Scientist: The target is a DUF6911 family protein from Pseudomonas.

Target sequence: MVHQPTMEDVKFILNKYSKFDGVASLSISLGPEYGPYEINLYADSGNYLLMLNQYLDNGEHAVRTLSNTSAGTSPVEILGDYYPANFITRDIDIVISCFQEFLNSGDVSSLSE

Starting minibinder: MEPELSILFLDANGPDMSPAEREMFRLRRAVARLAIRAMASGNYSEELTERMERLREKRYYLA

Colleague: Every structure and binding outcome here is a prediction from a modelled interface, not a measurement.

Scientist: What does F9P+M39Q do to the starting binder?

Colleague: Predicted binding is about the same, so the start remains the template, our running best. Binder Pro9 keeps contact with target Tyr17 and adds Ile13. Binder Gln39 trades packing against target Val63, Arg64 and Thr65 for a hydrogen bond to Thr65 and contact with Phe87 and Glu113, suggesting this site accepts polar groups.

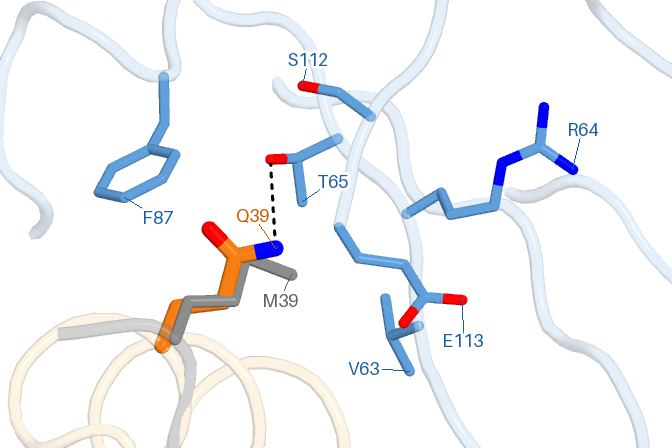
M39Q near target Val63, Thr65 and Phe87, with the old side chain gray, the new one orange and target residues blue. Only one of the repeated predictions is pictured each time, with dashes for its possible hydrogen bonds; only those that persist from model to model count as bonds in the text.

Scientist: What about L55R+A63L?

Colleague: That is a predicted loss. Binder Arg55 forms a salt bridge with target Glu38, but binder Arg59 loses its own, so the arginines may compete for one carboxylate. Binder Leu63 gains contact with target Met1 and Ser29.

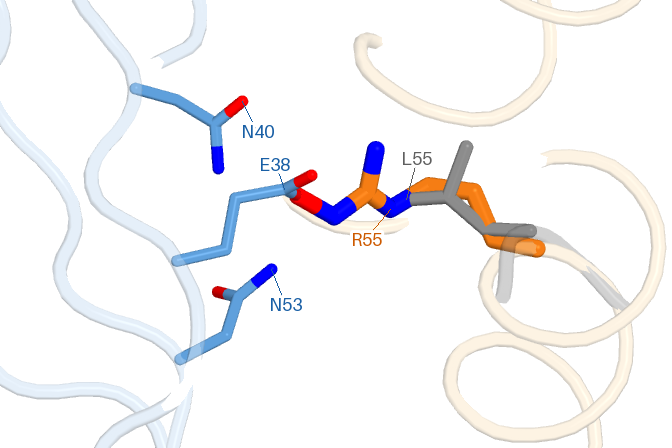
L55R beside target Glu38, Asn40 and Asn53.

Scientist: And A12K+F25A?

Colleague: It is predicted to bind worse. Binder Ala12 paired its backbone with target Asp21, while binder Phe25 covered target Val23 and Leu79. Neither replacement holds a steady contact, and alanine is probably too small to cover that hydrophobic patch.

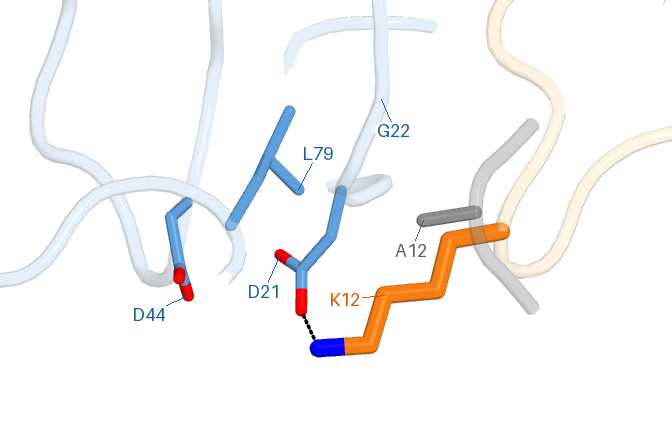
A12K with target Asp21 and Gly22.

Scientist: How does S6R+R28H fare?

Colleague: There is no real predicted change, and the template stays. Binder Arg6 keeps the backbone pairing with target Ser27. Binder His28 gives up arginine's polar links to target Ser25, Asn40 and Glu38, but rests against Val23 and hydrogen-bonds to Tyr42, which may compensate.

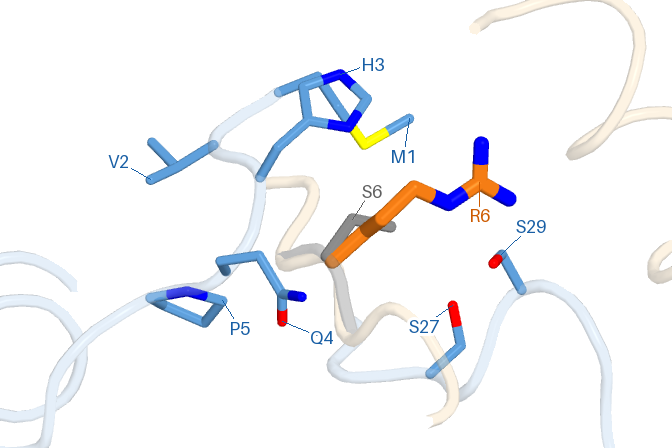
S6R among target Met1, His3, Ser27 and Ser29.

Scientist: What happens with L10G+R28Y?

Colleague: Predicted binding holds level, so neither swap is kept. Binder Tyr28 lies against target Val23, Ser25, Asn40 and Tyr42, again suggesting a ring can replace the charge. Binder Gly10 pairs with target Asp21 instead of Val23, and the strand's pairing shifts at its other end too.

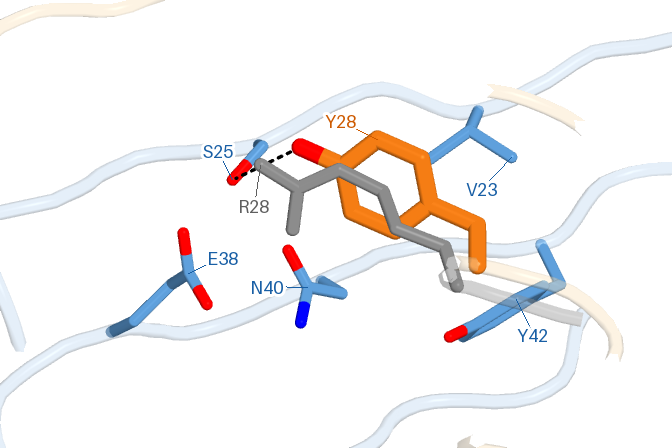
R28Y facing target Val23, Ser25, Asn40 and Tyr42.

Scientist: And R33Y+A35S?

Colleague: A large predicted loss, with no reliable bound arrangement to inspect. In the template, binder Arg33 forms a salt bridge with target Asp81, and binder Ala35 nestles against target Met51 and Val63. Removing the charge or burying a hydroxyl could each be costly.

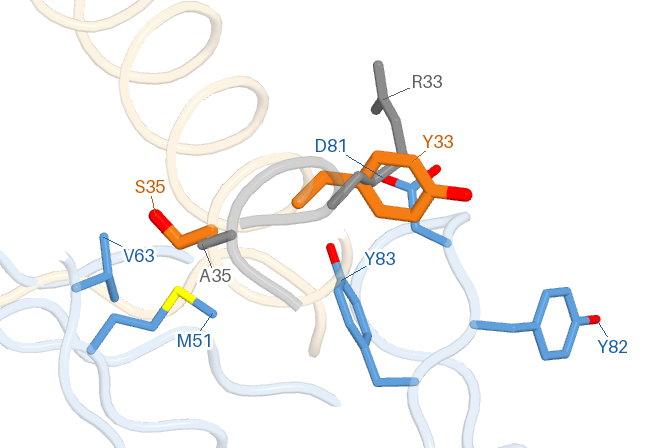
R33Y+A35S laid onto the template's pose, near target Met51, Val63, Asp81 and Tyr83.

Scientist: What does L8Y+R29F give?

Colleague: The pair is predicted to bind worse. Binder Tyr8 keeps leucine's contacts. Binder Phe29 adds packing against target Val23 and Tyr42, but cannot donate arginine's hydrogen bond to the backbone of target Leu79, which may contribute to the loss.

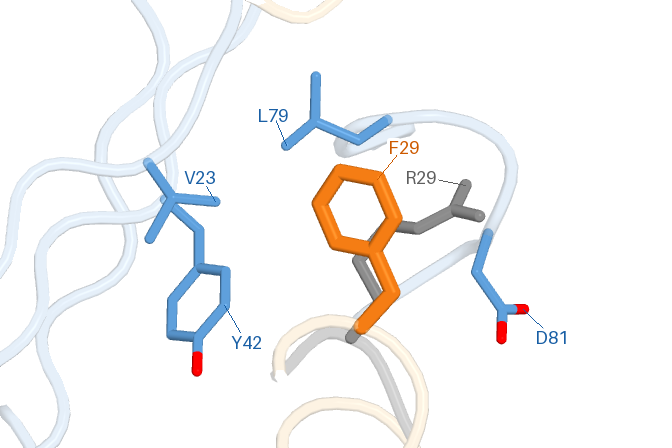
R29F beside target Val23, Tyr42 and Leu79.

Scientist: How about E2I+A63Q?

Colleague: A predicted gain, and this becomes the template. Binder position 2 has no steady contact either way. Where binder Ala63 hardly reached the target, Gln63 meets target Met1 and hydrogen-bonds to Ser29. Binder Arg56 also gains hydrogen bonds to target Ser27 and Ile28. Glutamine's reach and polar tip plausibly help, though the swaps aren't separated.

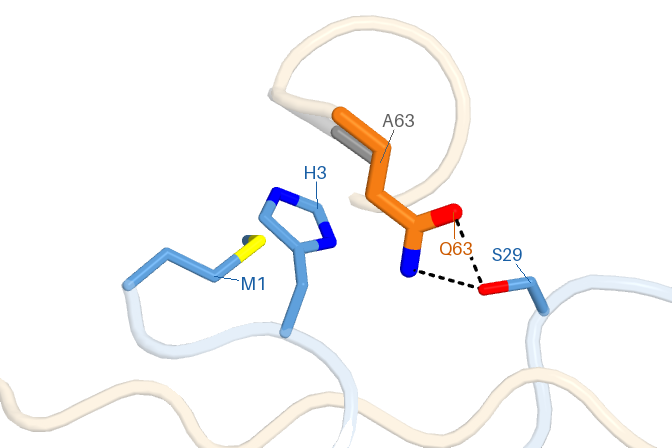
A63Q with target Met1, His3 and Ser29.

Scientist: What does R33F+R56A do from there?

Colleague: It is predicted to bind worse. Binder Phe33 leans on target Tyr83, Pro84 and Phe87 but forfeits the Asp81 salt bridge. Binder Ala56 loses hydrogen bonds to target Ser27, Ile28 and Tyr55. The added packing apparently cannot replace those polar links.

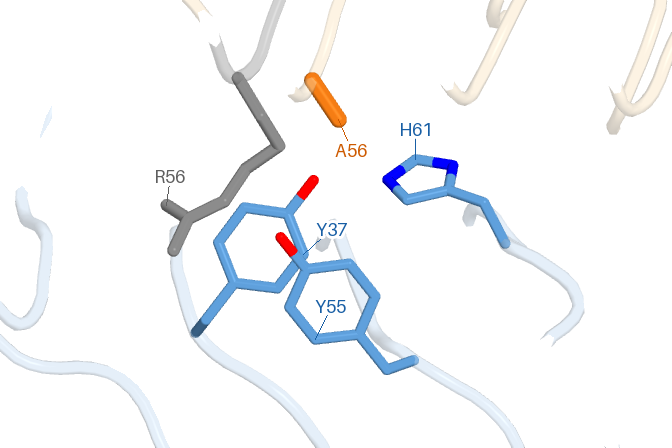
R56A near target Tyr37, Tyr55 and His61, with the old binder laid onto the new pose.

Scientist: And P3M+R33L?

Colleague: The predicted loss is large, and the binder cannot be placed with confidence. Leucine cannot keep the salt bridge to target Asp81. Binder Pro3 only grazed target Gln4 and Ile28, although its rigidity may have steadied the adjoining strand.

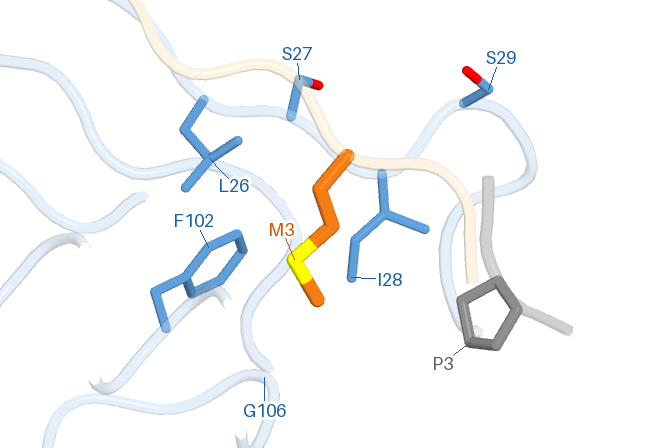
P3M laid onto the template's pose, near target Ile28, Ser29 and Phe102.

Scientist: What comes of D11A+A35T?

Colleague: It is predicted to bind far worse, with no trustworthy pose. Binder Asp11 only brushed target Phe20 and Asp21. I suspect the branched, polar threonine fits poorly against target Met51 and Val63, but either swap could be responsible.

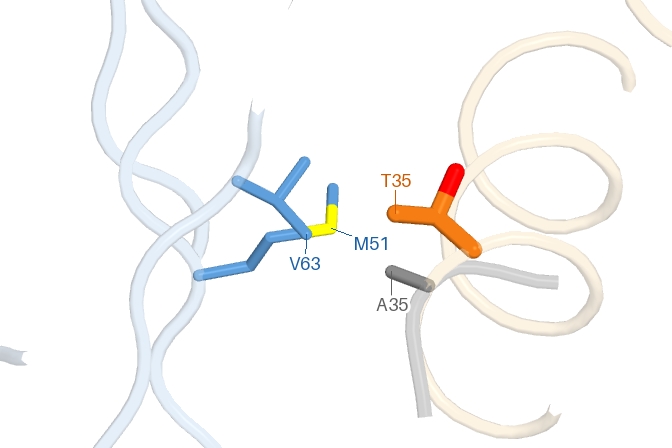
A35T against target Met51 and Val63.

Scientist: How does L8M+M39A compare?

Colleague: It brings a predicted loss. Binder Met8 preserves contact with target Met1 and backbone pairing with Ser25. Binder Ala39 touches target Phe87 but no longer reaches Thr65 or Glu113, so length may matter there. Binder Arg56 also loses hydrogen bonds.

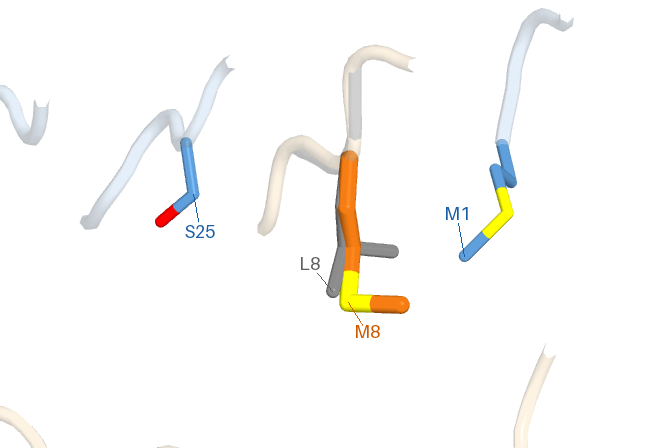
L8M beside target Met1 and Ser25.

Scientist: And M39R+E53Y?

Colleague: Predicted binding is essentially unchanged, and the template stands. Binder Arg39 hydrogen-bonds to target Thr65, Ser112 and Glu113. Binder Tyr53 keeps contact with target His61 and adds Tyr55 and Gly59. The new bonds may merely repay the cost of displacing water.

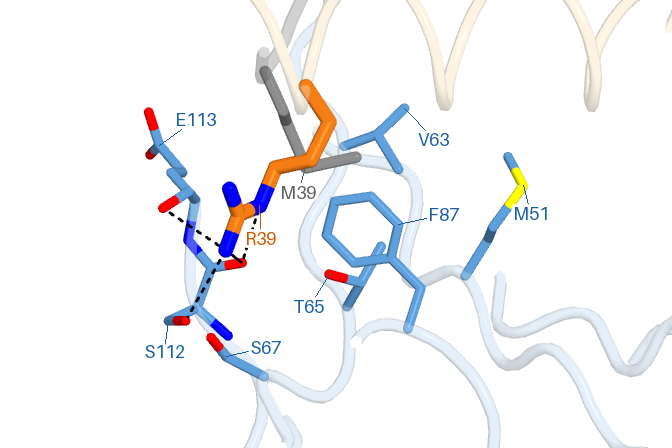
M39R among target Thr65, Phe87, Ser112 and Glu113.

Scientist: What about A35N+R59L?

Colleague: A large predicted loss, leaving no dependable pose. Binder Asn35 would push an amide against hydrophobic target Met51 and Val63. Binder Leu59 cannot reproduce arginine's salt bridge to target Glu38 or its hydrogen bonds to Ser25. Both are plausible causes.

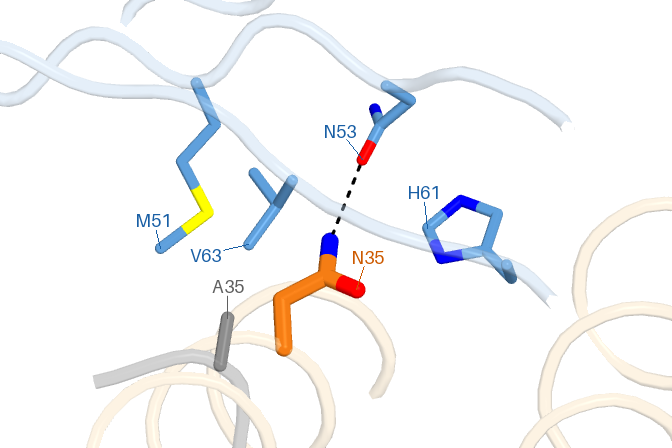
A35N near target Met51, Asn53, His61 and Val63.

Scientist: What does M1S+A40Q do?

Colleague: It is predicted to bind better, and both swaps enter the template. Binder Ser1 loses a faint contact with target Leu30, while binder Gln40 just reaches target Pro84 and Phe87, where alanine had no steady contact. Such marginal changes don't explain the gain.

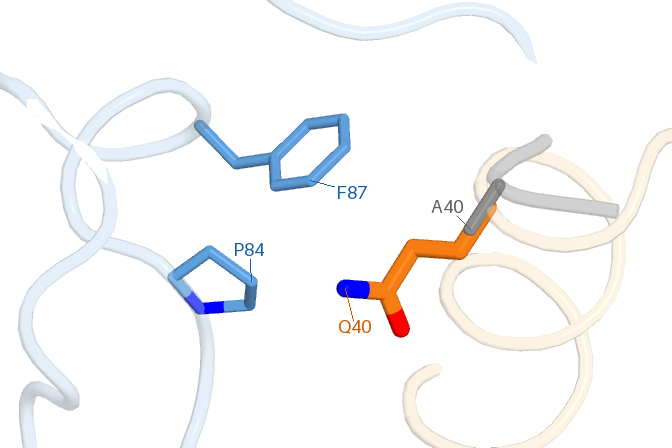
A40Q beside target Pro84 and Phe87.

Scientist: And F9L+L62M?

Colleague: The prediction is a tie, so neither is carried forward. Binder Leu9 keeps contact with target Ile13 and Tyr17 and adds Phe20 and Ala24, suggesting that patch needs no aromatic ring. Binder Met62 loses only a glancing contact with target Met1.

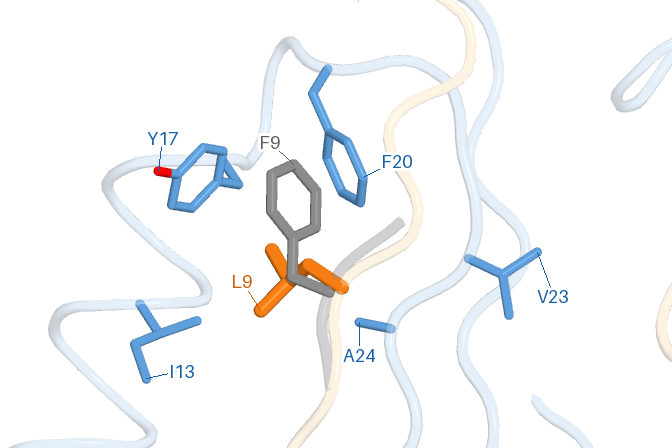
F9L among target Ile13, Tyr17, Phe20 and Ala24.

Scientist: How does I7V+R28H turn out?

Colleague: A large predicted gain makes it the new template. Binder Val7 keeps its backbone pairing and its packing against target Val2, Pro5 and Ile13, dropping Leu26. Binder His28 gives up the salt bridge to target Glu38, sits against Val23 and Asn40, and hydrogen-bonds to Tyr42. R28H made no difference alongside S6R, so valine, the combination or the changed template may matter. The contacts don't explain the size of the gain.

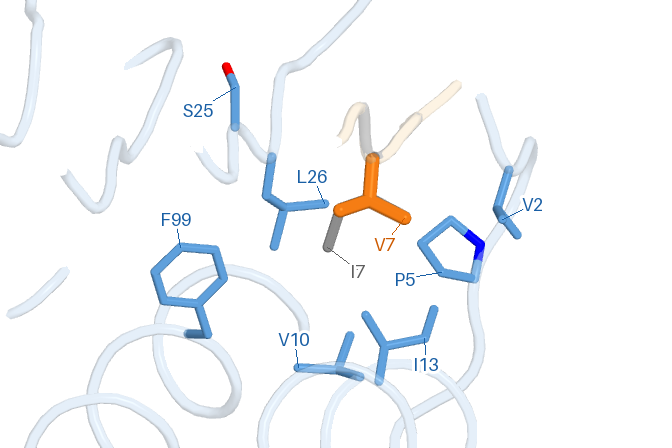
I7V with target Val2, Pro5, Ile13 and Leu26.

Scientist: What about E4Y+L10A?

Colleague: That trial gives a predicted loss. Backbone pairing at binder position 4 moves from target Ser29 to Ser27, and at binder position 10 from target Val23 to Asp21. The strand seems to slip along its partner, though a similar shift with L10G+R28Y was tolerated, so slippage alone may not explain it.

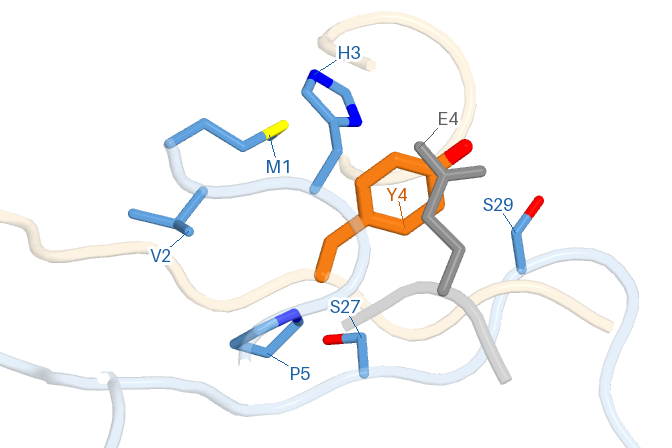
E4Y near target Met1, Ser27 and Ser29, with the old binder laid onto the new pose.

Scientist: And L8F+V31I?

Colleague: It is predicted to bind far worse. Binder Phe8 retains leucine's contacts, and binder position 31 has no steady target contact before or after. Hydrogen bonds to target Ser27 and Ser29 disappear elsewhere. Extra bulk might disturb the binder's own packing, but the contacts leave the cause unclear.

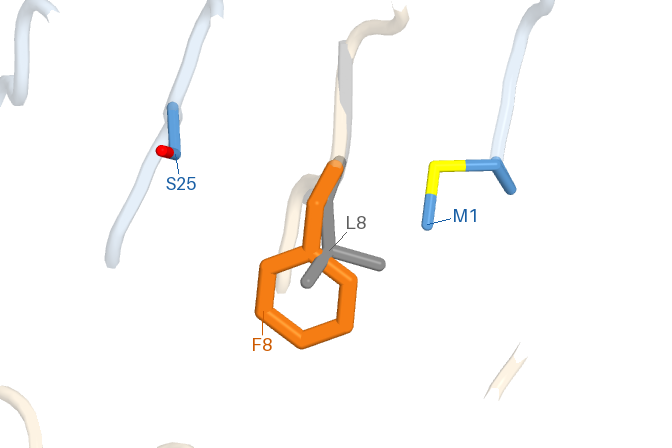
L8F beside target Met1 and Ser25.

Scientist: Which design is best overall?

Colleague: The one carrying M1S+E2I+I7V+R28H+A40Q+A63Q, which is predicted to bind far better than the start, with a confidently modelled interface.

Final sequence: SIPELSVLFLDANGPDMSPAEREMFRLHRAVARLAIRAMQSGNYSEELTERMERLREKRYYLQ

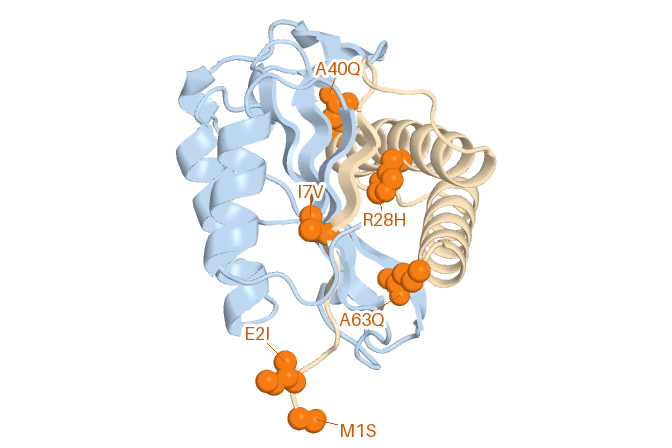
The whole final complex, with the target pale blue, the binder pale orange and side chains that differ from the start as orange spheres.

Scientist: So what does this target want from a binder?

Colleague: The predictions favor a strand, with its flanking loop residues, that pairs backbone to backbone through binder positions 4 to 12. Its partners are target Val2 and Gln4 on one side and Asp21 through Ser29 on the other. Hydrophobic side chains suit binder positions 5, 7 and 9, with valine at 7 in the best design.

On the first helix, they favor binder Phe25 over target Val23 and Leu79, binder His28 beside target Tyr42, and binder Ala32, Ala35 and Ile36 against target Met51. Binder position 39 seems to want length, whether polar or not. Arginines at binder positions 29, 33, 56 and 59 supply polar links to target Leu79, Asp81, Tyr55 and Glu38 respectively, and binder Gln63 reaches target Ser29.

The predictions argue against larger or polar residues at binder position 35, removing those arginines, trimming binder Phe25, replacing binder Leu8, or adding a competing charge near target Glu38. Every swap came paired with another, so each of these preferences remains an inference.